The target is a lysozyme inhibitor LprI N-terminal domain-containing protein from Alphaproteobacteria. Its binding site is mostly helical, with aromatic and aliphatic side chains alongside charged ones and a stretch of loop.

Target sequence: MALAQPQQVLRDGGESAAMHNAAYDRGLAESYTSPETIGEMLQCSALWQRWSDILGSSQDSAFVANLREELSAARAGIRHRYWQRQARRDMLEDSDLSYFDKMHARAESWADSQAAGYATGADSKN

The starting design, a 68-residue minibinder with three helices: SKRELFEKALQEKYDRIEELQKQLSESSSKEERKRLKLEIAELFLQIFFMNANRGEGEGMEKKILEEQ

Folding the sequences together gives this model.
């Protein structure tokens, strides 16, 4: 099943994109900190990967076309790869592959939970 | 601290979502249910991008793009 999206509540792709663009600005304003640990970097990486997946599975061309550039699939890919590289650099410096693998598995599970939250919010049956 | 501000902002959004989900479970109004669903979705999106962007915007984005 494809992830449910706010588009299911908003039938107009342009309106959905505008809501996403506004939420991006609000979330950015309240982010406050940069990733500093391997775990945090892998979380950011995993989350941008899920965003890229959401866009890749979307059949609403108006939605995708009206997203701001910072939310494009291309930019999500750049961010995903960037944070993956930073985390691997730290792993190599610490020579701790076991810790890296543990944090990676946790980040993947956490990102799946975040994506499910996104889907649940848009697709509530109540 | 900035980390404390981040965590507090996240917790406030999760608390608000929980309250809205309770209201949604008690509502039979089509219009109210639509409004509640949209507000919940917006909060999840804000949380999503708070976690994804973790940083001060311009400075971090510039660094990320320079490495591409």

All structures and outcomes here come from a structural model, so they are plausible predictions that no experiment has checked. Each trial makes one mutation in the template, meaning the best design so far, and is compared with it.

## Trial 1: Position 42

What does E42→Q do in the binder's second helix?

Prediction: The mutation is computed to be neutral, and the template stays. Glutamate and glutamine both rest against target M19, suggesting that this contact needs no charge. Binder F44 loses touch with target G121 at no evident cost.

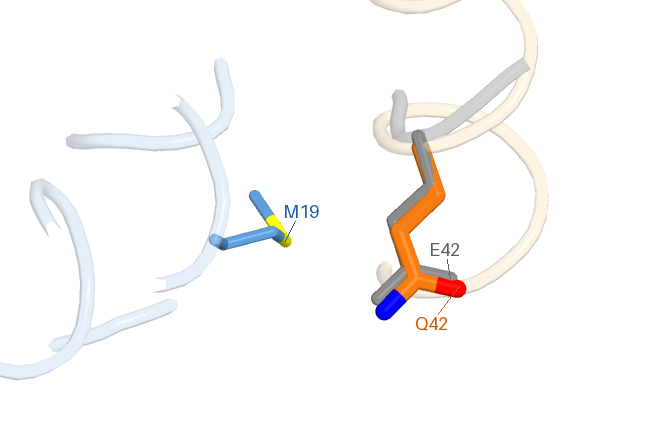
E42→Q beside target M19, with the old side chain gray, the new one orange and target residues blue. Here and below, any dashes link polar atoms that lie close in one sampled model; the discussion ignores those that don't recur across predictions.

## Trial 2: Position 51

How does the binder respond to N51→W in helix 2?

Prediction: It is expected to bind about as well, so asparagine remains. Tryptophan keeps the packing against target W110 but gives up the hydrogen bond to target Q114. Either that bond matters little or the larger ring makes up for it.

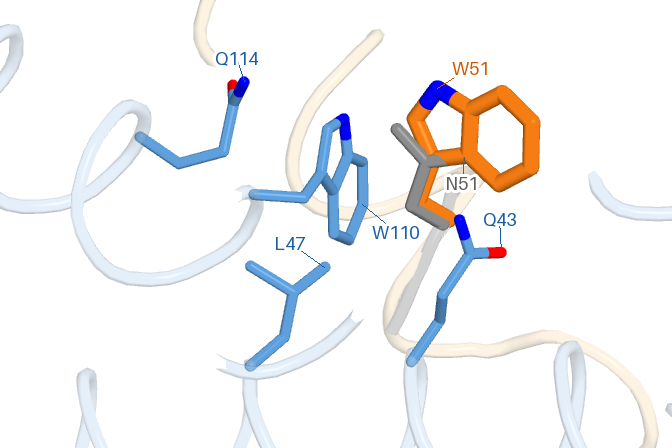
N51→W with target Q43, L47, W110 and Q114.

## Trial 3: Position 48

What happens when F48→R puts a charge in place of a ring on helix 2?

Prediction: The swap is predicted to be harmless, though it is not adopted. Phenylalanine lies against target L47 and W51, whereas arginine only grazes them and their neighbors. Binder F49 also loses target W51. The contacts do not explain why this is tolerated.

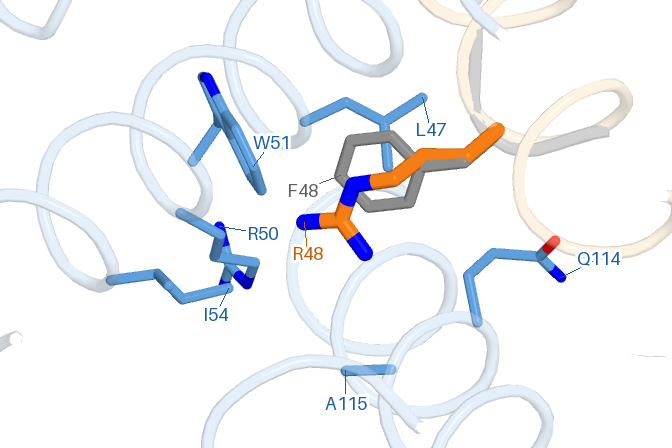
F48→R with target L47, R50, W51, I54 and A115.

## Trial 4: Position 54

Does R54→L matter in the loop after the binder's second helix?

Prediction: Computed binding hardly changes, and arginine stays. Both side chains meet target T33, P35 and E40. Leucine loses the hydrogen bond to target Q43 but forms a backbone-to-backbone one with target S34, possibly an even trade.

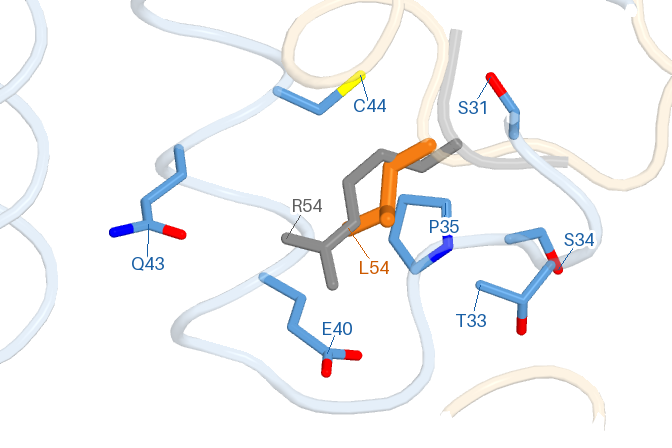
R54→L with target T33, S34, P35, E40 and Q43.

## Trial 5: Position 37

What follows from K37→T, which shortens a side chain on helix 2?

Prediction: This variant is expected to be neither stronger nor weaker, leaving the template as it is. Lysine reaches target S124, while threonine only brushes target V9. The lysine contact probably contributes little.

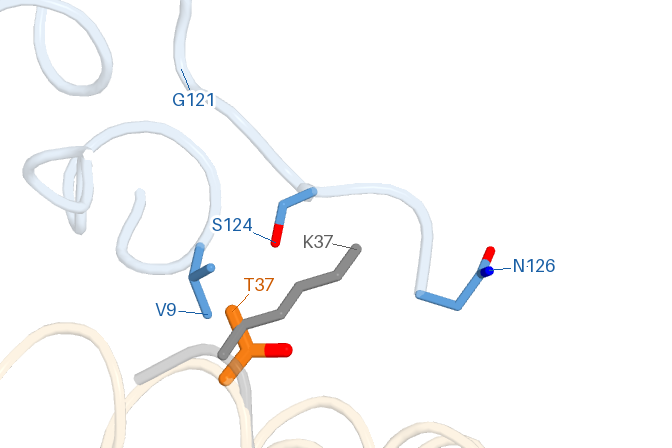
K37→T with target V9, G121, S124 and N126.

## Trial 6: Position 50

How does M50→Q, a more polar choice for helix 2, fare?

Prediction: Its computed effect is neutral, and methionine is retained. Glutamine preserves the packing with target G27 and E30 and adds a hydrogen bond to the E30 backbone. That bond may only repay the cost of drawing an amide out of water.

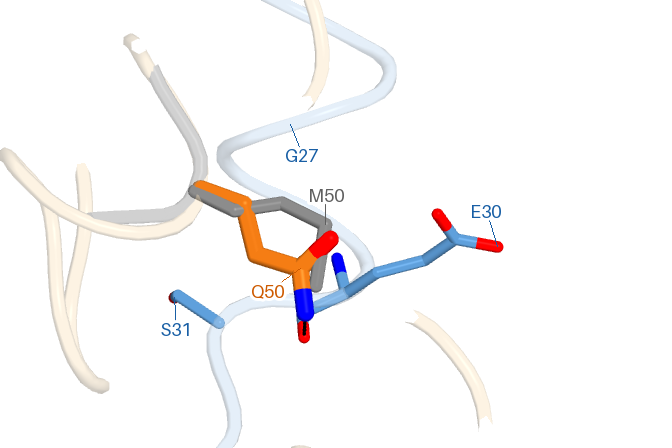
M50→Q with target G27, E30 and S31.

## Trial 7: Position 67

What does E67→D change at the end of the binder's third helix?

Prediction: The mutation is predicted to be harmless but is not carried forward. Both acids lie against target Y82, and aspartate exchanges a hydrogen bond to target Q86 for a salt bridge with target R85. The two polar links appear to be of similar worth.

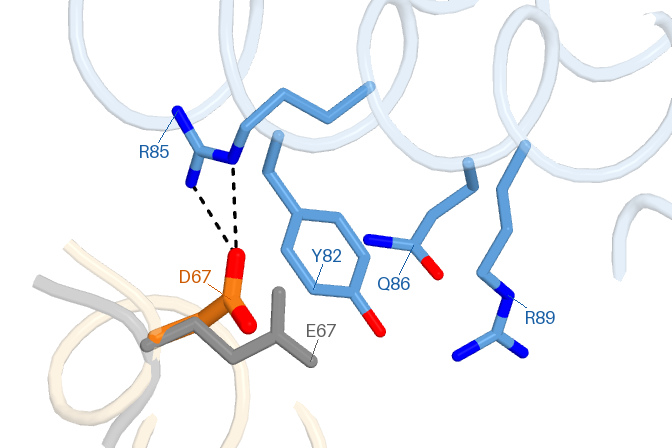
E67→D with target Y82, R85, Q86 and R89.

## Trial 8: Position 9

What is the effect of A9→T in the binder's first helix?

Prediction: The variant is expected to be a stronger binder and becomes the template. Alanine scarcely reaches target Y32, whereas the larger threonine settles against target E30. Binder G55 also gains a backbone hydrogen bond with target S31. A closer fit along this stretch may account for the gain.

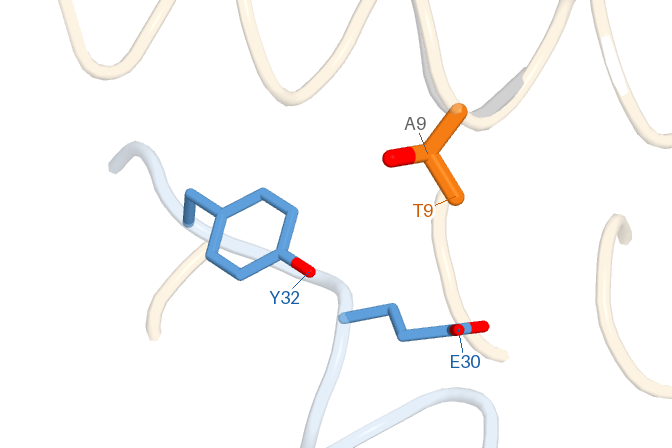
A9→T with target E30 and Y32.

## Trial 9: Position 46

How does Q46→E, which adds a negative charge to helix 2, affect the design?

Prediction: The change is computed to be neutral, so glutamine stays. Packing with target A23 and R26 persists, but the new carboxylate sits near the like charge of target E30. The positive target R26 may offset that repulsion.

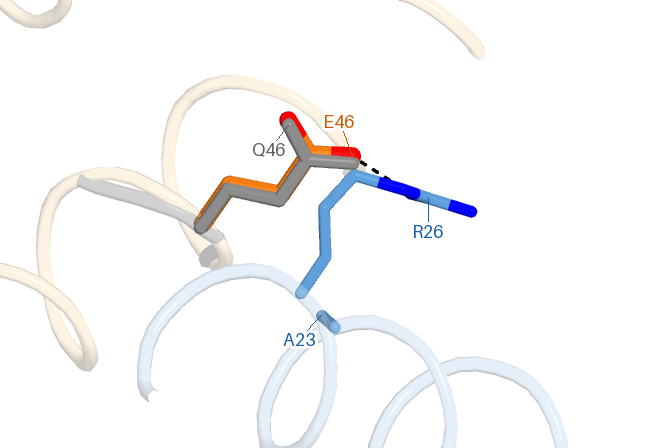
Q46→E with target A23 and R26.

## Trial 10: Position 6

What happens when F6→Q replaces a ring on helix 1 with an amide?

Prediction: Expected binding is about the same, and the template keeps phenylalanine. The ring's packing against target S31 and Y32 gives way to a hydrogen bond with the Y32 backbone and contact with target T33. This part of the target seems to accept either chemistry.

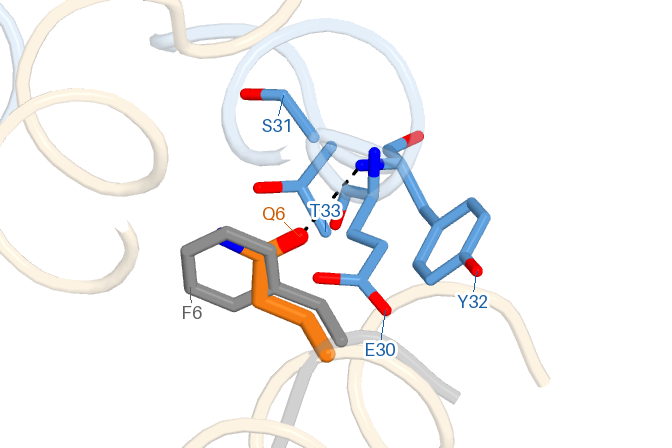
F6→Q with target E30, S31, Y32 and T33.

## Trial 11: Position 56

What does E56→S do in the binder loop between helices 2 and 3?

Prediction: Serine is predicted to be harmless, without displacing the template. Glutamate forms a salt bridge with target R79 and a hydrogen bond to target W83, while serine only skims target L28, S31 and W83. Those polar bonds apparently bring little net benefit.

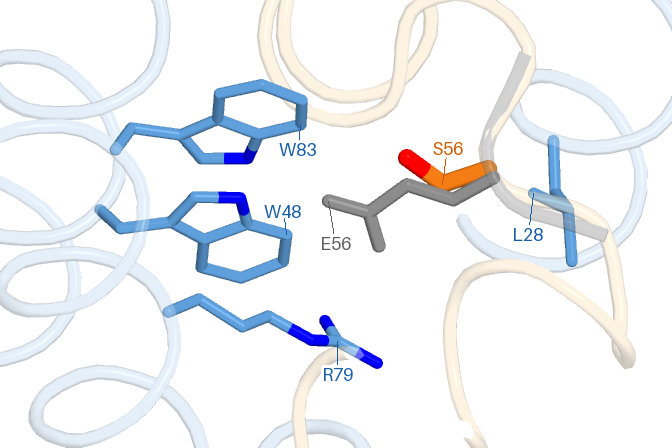
E56→S with target L28, W48, R79 and W83.

## Trial 12: Position 49

How does the design fare with F49→L on helix 2?

Prediction: It is expected to be a comparable binder, and phenylalanine remains. Leucine holds on to target A23, Y24 and L71 but loses target W48 and W51. New contacts elsewhere, including binder L45 with target M19, may compensate.

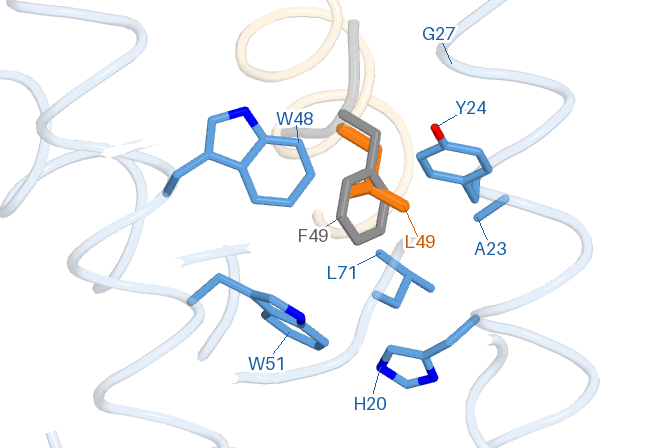
F49→L with target A23, Y24, W48, W51 and L71.

## Trial 13: Position 56

What comes of E56→L, which puts a nonpolar side chain in the binder loop?

Prediction: The mutation is computed to be favorable and joins T9 in the template. Leucine gives up glutamate's bonds to target R79 and W83 and instead packs against target W48 and R79. Nearby, binder N53 gains a hydrogen bond to the target Y24 backbone, while binder R54 loses target P35 and E40. Since serine also removes the charge but brings no gain, the added nonpolar packing is the likelier cause.

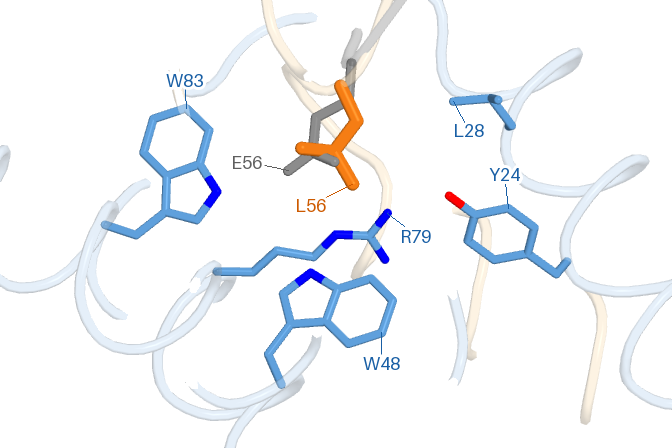
E56→L with target Y24, L28, W48, R79 and W83.

## Trial 14: Position 53

What does N53→S do at the end of helix 2?

Prediction: This mutation is predicted to be helpful and is carried forward. Asparagine touches target Y24 and L28 and hydrogen-bonds to the Y24 backbone, while serine keeps only the L28 contact. Fewer contacts do not explain a gain, although a smaller side chain might fit here with less strain.

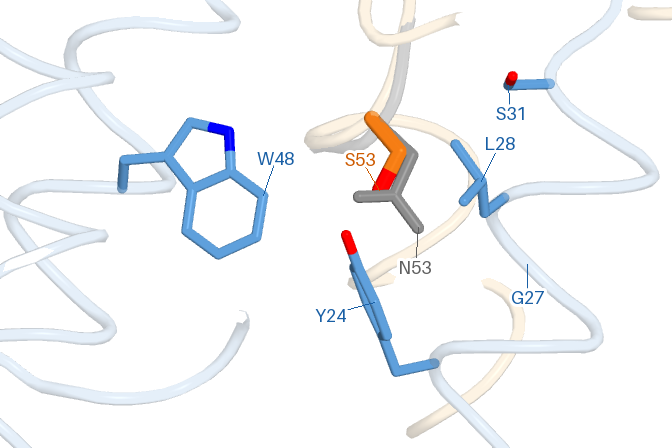
N53→S with target Y24, G27, L28, S31 and W48.

## Trial 15: Position 37

Does K37→Q, which removes a charge from helix 2, make a difference?

Prediction: Computed binding is essentially unchanged, so lysine stays. In this template lysine only just reaches target N126, and glutamine has no lasting target contact. As with threonine, the result suggests a peripheral position.

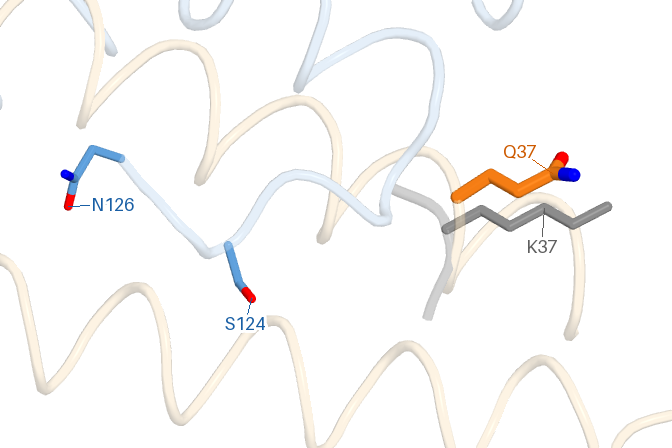
K37→Q with target S124 and N126.

## Trial 16: Position 54

How does the binder loop respond to R54→P?

Prediction: The variant is expected to be a weaker binder, and the template keeps arginine. Proline retains contact with target C44 and adds target P35, but loses the hydrogen bond to target Q43. Leucine sheds that bond without penalty in an earlier template, so proline's rigid backbone and missing amide hydrogen may be the problem.

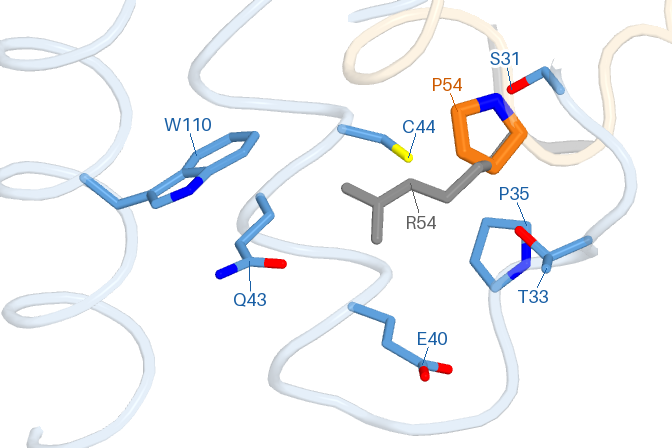
R54→P with target T33, P35, E40, Q43 and C44.

## The final design

The best design combines A9→T, E56→L and N53→S, and is expected to be a far stronger binder than the start.

Final sequence: SKRELFEKTLQEKYDRIEELQKQLSESSSKEERKRLKLEIAELFLQIFFMNASRGLGEGMEKKILEEQ

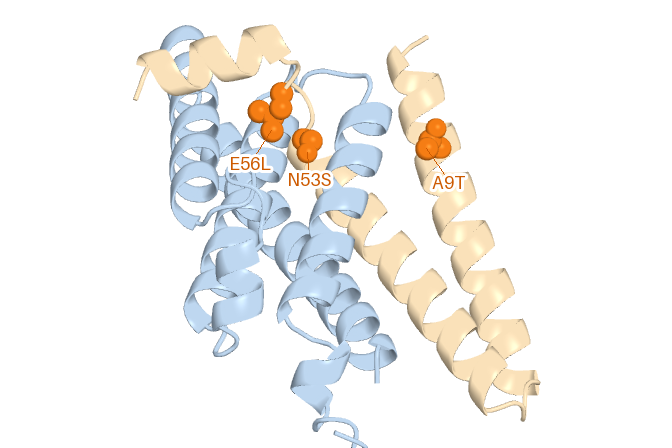
The whole final complex, with the target pale blue, the binder pale orange and the side chains changed by A9→T, N53→S and E56→L as orange spheres.

## What this target wants

The predictions favor a largely nonpolar face on binder helix 2, where L45, F48, F49 and A52 cover target M19, A23, Y24, L47, W48 and W51, although neither phenylalanine appears individually essential. Salt bridges flank this face, linking binder R3 to target E36 and E40, binder K13 to target E30, and binder E61 to target R75 and R79. No trial tests those pairs directly.

The clearest predicted preferences in the binder are threonine at 9 against target E30, a small serine at 53 beside target L28, and nonpolar leucine at 56 against target W48 and R79. Binder positions 6, 37, 42, 46, 50, 51 and 67 tolerate the alternatives tried, and a new hydrogen bond or salt bridge does not by itself promise a gain. In the binder loop, the predictions favor keeping arginine at 54, allow leucine in the starting design, and argue against proline.